# Mutants of a minibinder against a clostridial BppU domain protein

The target was a BppU N-terminal domain-containing protein from Clostridia.

Target sequence: MISIIRGTTNDFSLNIENEKGEQYTLQDGEKIIFGVKENAENSDYNIVKMLTSADVVDGICTIKLTPTDTAELSFGRYYFDIGLQTANGDYYMIVPCDEFYICKAVTQKEATQ

Starting binder sequence: HRGRALASREFVDREGPAEGRLLLFAFEPPSGGVGFIPITFFQNVSPERRRRLRPRYAREAAAFRREVLAALRAAR

A model of the two together, with the target as the first chain:
């Protein structure tokens, strides 16, 4: 389960490990897909983030949610999962569907000019 | 049921407005074996405190991996 406050900056650091604890580094042509939908059957994502090898820093992938990513979303329960797409076109669900909550904030980011 | 979830664990480290969160997933890939996915989330956590928490989270992830593998071995 993930819970975030709407309109805030949120970072998730992710890696993939084998049985020996060895870190898997994304290869060229691979991507990690983080998707959020209000209902799993919806065709459109409410949030989608795609990470490639260019997003790896010190063996860690970071999924960043900006204030704009959530500012227009309704409060409440959504669902997320994370997939790995390999260079040969295979697709693995590495984090299965789980709950994603968008919560209310009392304060708000000041608008920029 | 490819990519079936085998186990999960959550660790929350909260101190005032700061929150560190570790999500641990174990899954069974279609090719067999076991995959592990630690996910670290920091909200309002200073870079210095992140550096202190990361080794602790690595130890928790390693402990989780050992426990899952031992449980699977015992089930055979």
């Amino acid at each position: 389960m993930i819970s975030i406050i709407r309109g805030t900056t949120n970072d998730f650091s992710l890696n993939i490990e084998n049985e020996k604890g060895e870190q898997y580094t994304l290869q060229d042509g691979e991507k990690i897909i983080f998707g959020v939908k209000e209902n799993a059957e919806n065709s459109d994502y409410n949030i989608v983030k795609m990470l490639t090898s260019a997003d790896v820093v010190d063996g860690i992938c970071t999924i960043k949610l900006t204030p704009t990513d959530t500012a227009e979303l309704s409060f409440g329960r959504y669902y997320f999962d994370i997939g790995l797409q390999t260079a040969n076109g295979d697709y693995y669900m590495i984090v299965p569907c789980d709950e994603f909550y968008i919560c209310k904030a009392v304060t708000q980011k000041e608008a920029t000019q | 049921h490819r990519g079936r979830a085998l186990a999960s664990r959550e660790f929350v480290d909260r101190e005032g407005p700061a929150e560190g969160r570790l999500l641990l997933f174990a899954f069974e890939p279609p090719s067999g074996g076991v995959g592990f996915i630690p996910i670290t989330f920091f909200q309002n956590v200073s870079p210095e405190r992140r550096r202190r928490l990361r080794p602790r989270y690595a130890r928790e992830a390693a402990a989780f991996r050992r426990e899952v593998l031992a449980a699977l071995r015992a089930a055979r």

Every structure here, and every verdict on whether a mutation helped, hurt or preserved binding, was computed rather than measured.

1. L23W+F25N, in the binder's second strand, was expected to make little difference to binding. One side chain grew and the other became small and polar, but neither the starting binder nor the mutant could be placed reliably on the target. The start remained the parent sequence.

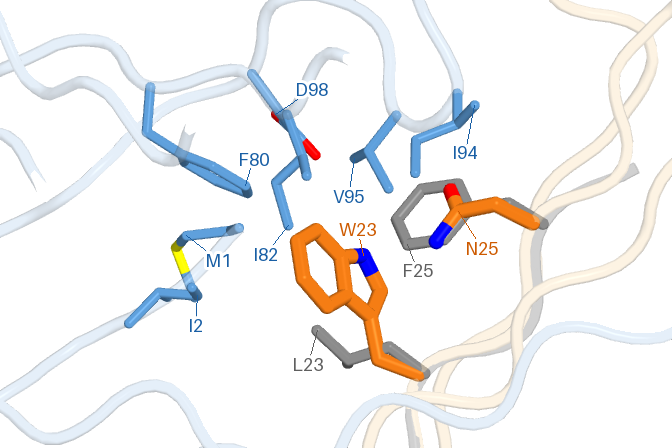
Binder mutations L23W+F25N near target I2, F80, V95 and D98, with old side chains gray, new ones orange and target residues blue. These views use one predicted model apiece and draw its polar contacts as dashes; the text follows the consensus of the predictions, so the two can differ.

2. Q43V, in the binder's third strand, left predicted binding about the same. Valine generally suits a strand, but the binder still had no dependable position on the target, and the mutation was dropped.

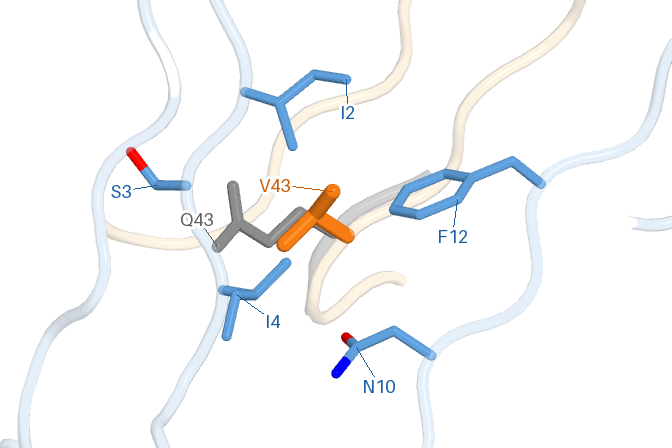
Q43V near target S3, N10 and F12, with the old binder laid onto the new pose.

3. Q43H was expected neither to help nor to hurt. A polar ring in place of the amide left the binding geometry just as uncertain, and the parent sequence stayed.

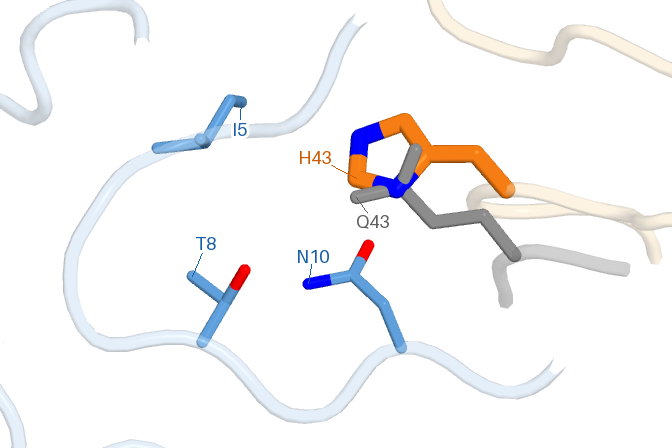
Q43H with target I5, T8 and N10.

4. With A5L+T40E, predicted binding was essentially unchanged. Neither added bulk in the binder's first strand nor an acid in its third settled the complex, so both were set aside.

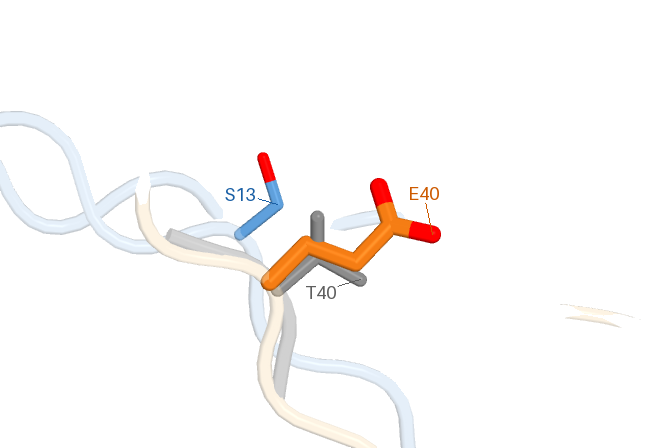
T40E beside target S13.

5. G35L, in the binder's third strand, was expected to help greatly. The binder now took a defined position, with its L35 against target I16. Glycine has no side chain and leaves a strand flexible, so leucine may have both steadied the strand and supplied a hydrophobic contact. This mutant became the parent sequence.

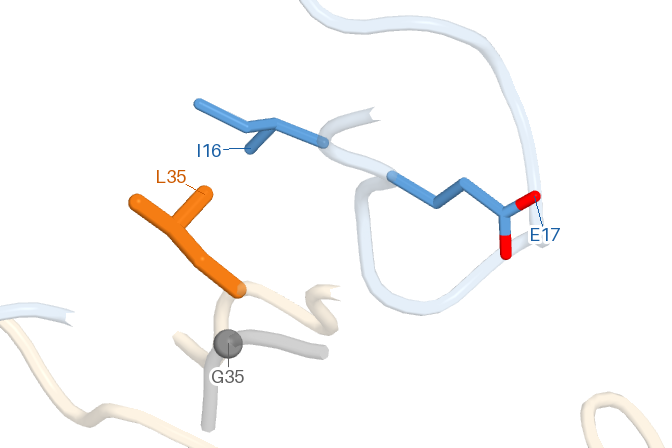
G35L with target I16 and E17.

6. F25Y+F41I was expected to help. Binder F25 had rested on target V95 and P96, whereas Y25 kept V95 and hydrogen-bonded to target D98, as its added hydroxyl allows. Binder F41 had touched target N10 and F12, whereas I41 lay against the hydrophobic pair I2 and F12. Binder E10 and Q43 also gained hydrogen bonds to the backbone of target M1 and S3, respectively, and binder L23 reached M1. Neither mutation could be credited alone, and both joined the parent sequence.

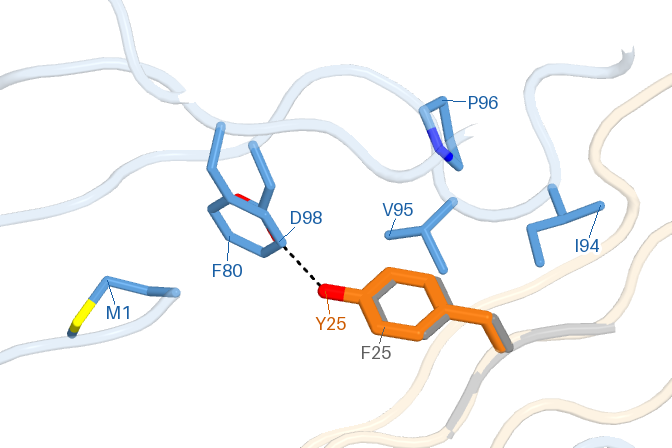
F25Y among target V95, P96 and D98.

7. For V34P+I41Q, the prediction was little change. Proline, lacking a backbone NH, gave up the binder loop's hydrogen bond to target E19 and only grazed that region. Binder Q41 lost target I2 but kept F12 and bonded to the backbone of target S3, while binder F36 reached target N18. Gains may have offset losses, and the parent sequence was retained.

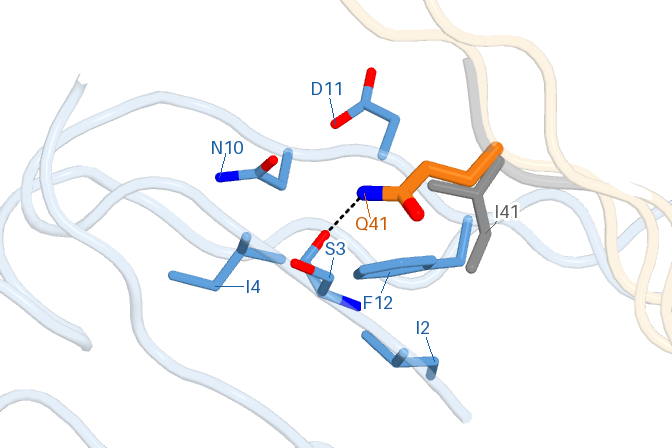
I41Q near target I2, S3 and F12.

8. L23W+V34R was expected to hurt severely. Binder W23 kept leucine's contacts with target M1 and I2 and extended to D98, while binder R34 touched target E19 without the former backbone hydrogen bond. Binder I37 gained target I16, but binder E10 and R21 lost target M1, and binder A5 lost target P96. The bulky tryptophan may have disturbed the fit around the target's N-terminus, though arginine could have shared the blame. Neither was kept.

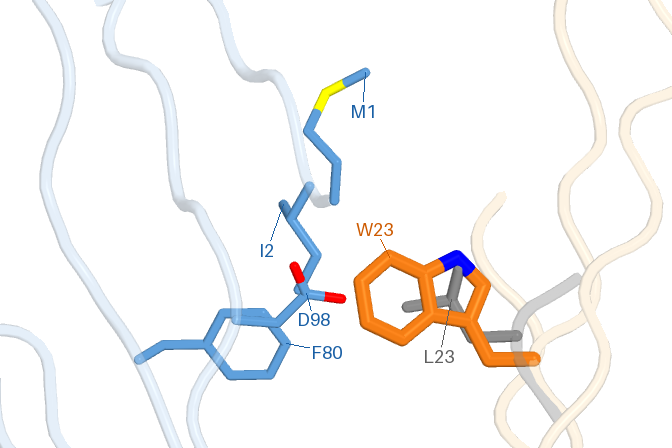
L23W with target M1, I2, F80 and D98.

9. Y25I+P30W brought a large predicted loss of binding. Binder I25 still touched target V95, but its side chain could not hydrogen-bond to D98. Binder W30 lay on target Y92, as proline had, and added a hydrogen bond to it through its own backbone. Binder A5 again lost target P96, and binder E10 and R21 lost target M1. Removing the tyrosine was a plausible cause, as was loosening a loop by removing its proline. The pair was discarded.

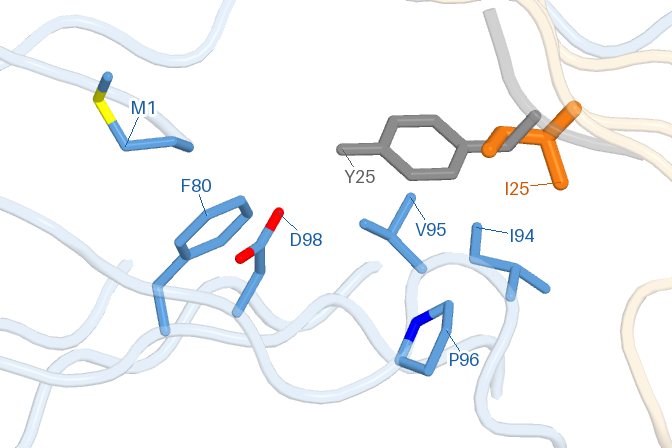
Y25I near target V95, P96 and D98.

10. L23I+F27Y was expected to hurt. Binder Y27 met target Y92, M93 and I94 just as phenylalanine had. Binder I23, however, only brushed target M1 and I2, and the bond from binder E10 to M1 disappeared. The contacts pointed to isoleucine's different branching as the problem, although it was not tested alone. The parent sequence stood.

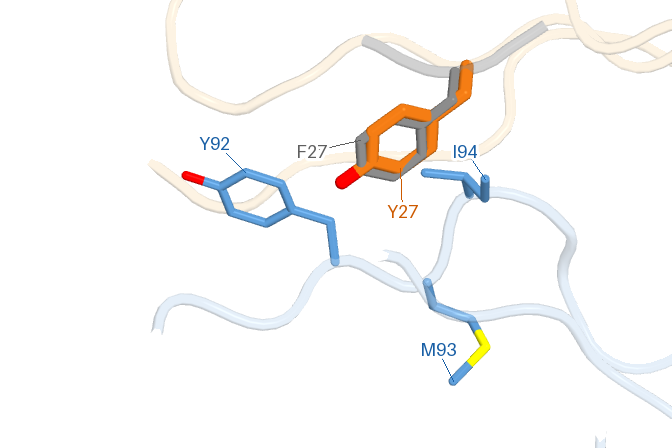
F27Y against target Y92, M93 and I94.

11. F27V+L35Y came out about level with the parent sequence in predicted binding. The smaller binder V27 held target I94 but lost Y92 and M93, while binder Y35 kept target I16 and added N18. Either both were tolerated or their effects cancelled, and neither was carried forward.

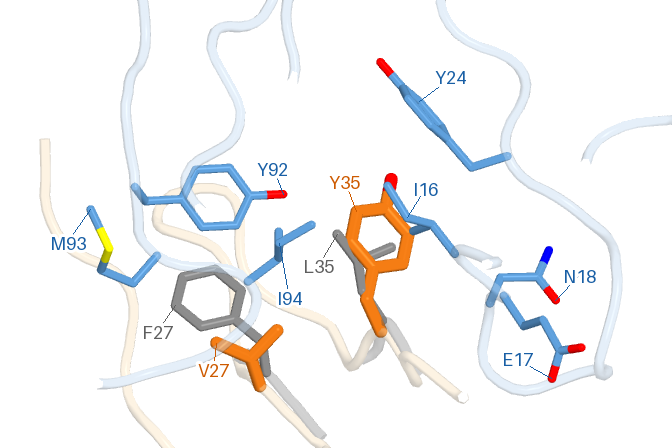
F27V+L35Y with target I16, N18, Y92, M93 and I94.

12. F36Y was expected to be neutral and was not adopted. Tyrosine preserved the backbone pairing with target E17 and the contact with E19, and also touched N18. Nearby contacts shifted: binder V34 paired with the backbone of target E19, and binder I37 and I39 gained target I16 and F12. Binder L35, P38 and L69 lost target I16, E17 and E19, respectively. This stretch seemed to allow comparable alternative arrangements.

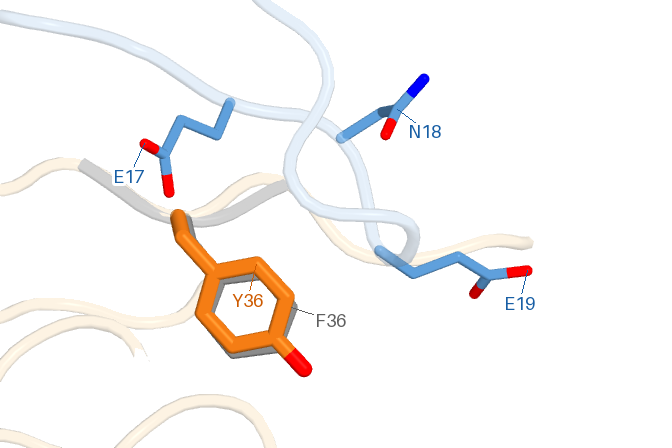
F36Y beside target E17, N18 and E19.

13. V34I had no appreciable predicted effect. The binder's backbone still bonded to target E19, and the longer side chain now leaned on that residue too. Extra hydrocarbon against a charged loop residue apparently offered little, and valine stayed.

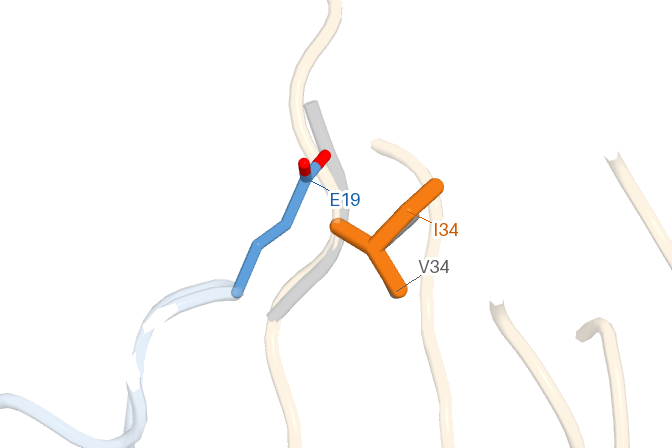
V34I next to target E19.

14. With F42L, binding was expected to hold steady. Binder F42 had only skimmed target D11, and leucine made no consistent contact, so there was probably little to lose. The parent sequence was unchanged.

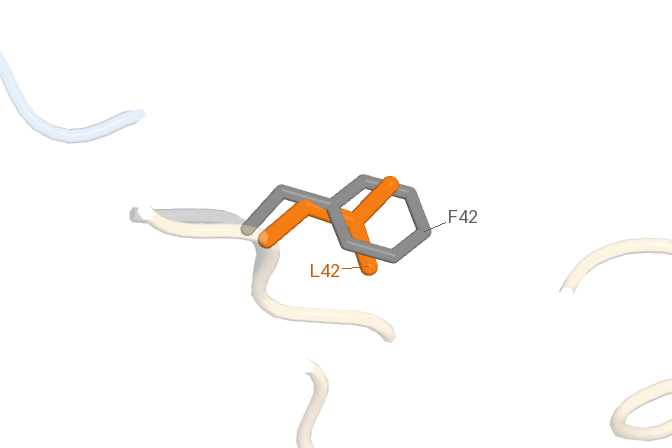
F42L, with no target residue close enough to be drawn.

15. T40E was expected to leave binding much as it was. Both threonine and glutamate paired with target S13 backbone to backbone, which may explain why the side chain mattered little. Binder P38 lost its contact with target E17, and the mutation was not kept.

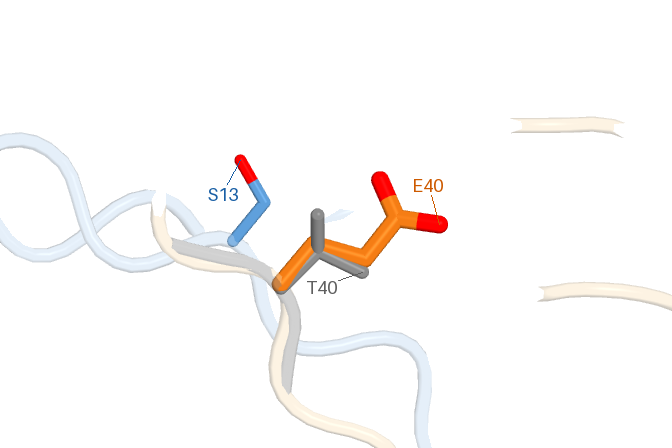
T40E opposite target S13.

16. P38Q was expected to help. Glutamine kept the backbone hydrogen bond with target N15 but lost proline's packing against N15 and E17. Binder L23 also lost target M1, and binder I37 lost target L14, so the contacts did not explain the gain. Proline fits poorly in a regular strand, and removing it may have relieved strain. This mutant became the parent sequence.

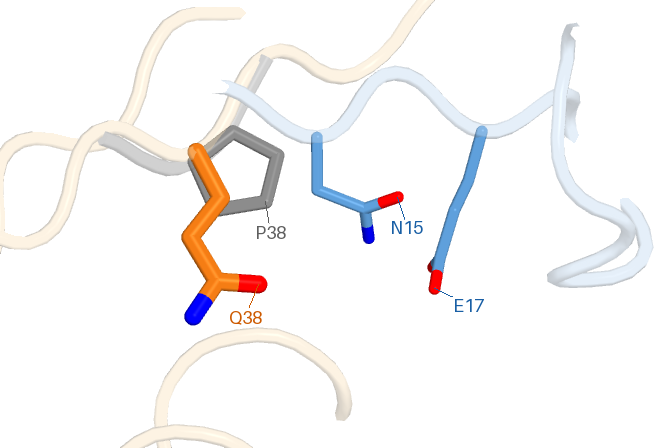
P38Q with target N15 and E17.

17. Q43P was expected to hurt. Binder Q43 had hydrogen-bonded to target N10 and the backbone of target S3, whereas proline made no lasting contact. Farther away, binder V34 traded packing on target E19 for backbone pairing with it. The lost amide bonds, a distorted strand or both could account for the decline, and glutamine was retained.

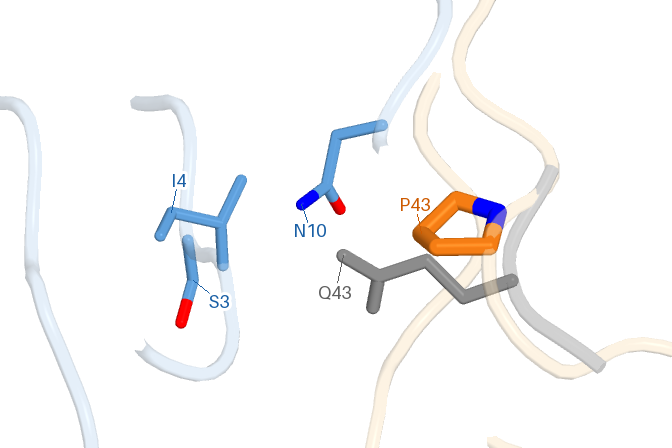
Q43P near target S3, I4 and N10.

The best design overall was mutant 16, which carried F25Y+G35L+P38Q+F41I. It had a confidently modelled interface and ranked far above the start in predicted binding.

Its sequence was: HRGRALASREFVDREGPAEGRLLLYAFEPPSGGVLFIQITIFQNVSPERRRRLRPRYAREAAAFRREVLAALRAAR

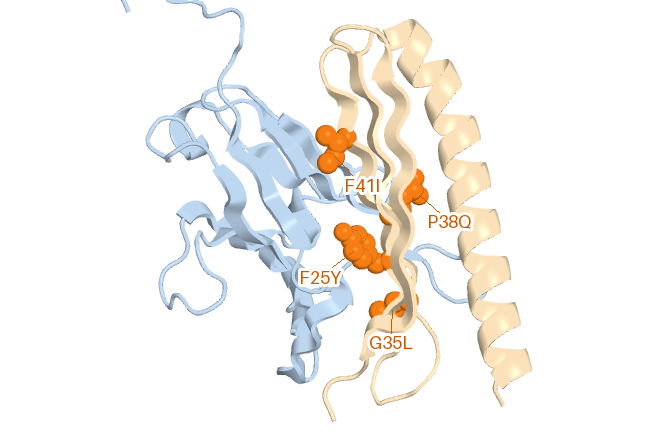
The whole final complex, with the target pale blue, the binder pale orange and the side chains that differ from the start as orange spheres.

The predictions favored a binder whose third strand paired with the target's, with binder positions 36, 38 and 40 bonding to the backbone of target E17, N15 and S13. Along this strand they preferred leucine to glycine at 35, beside target I16, and glutamine to proline at 38. Binder I37 covered target I94 and V95, and binder I41 covered target I2 and F12, although glutamine was tolerated at 41 in a double mutant. At binder 43, an amide able to reach target S3 and N10 was favored over proline. The single mutations tried at binder 34, 36, 40 and 42 mattered little.

On the binder's second strand, where the evidence came from paired mutations, the favored residues were leucine at 23 against target I2 and tyrosine at 25, with its ring on target V95 and P96 and a hydrogen bond to D98. Binder F27 and the loop prolines 29 and 30 gathered around target Y92, while R65 and L69 of the binder's helix met target E19. The predictions argued against glycine at binder 35 and proline at 38 or 43. They also disfavored the combinations that replaced binder L23 or Y25 in the docked complex, each of which broke the hydrogen bond from binder E10 to target M1.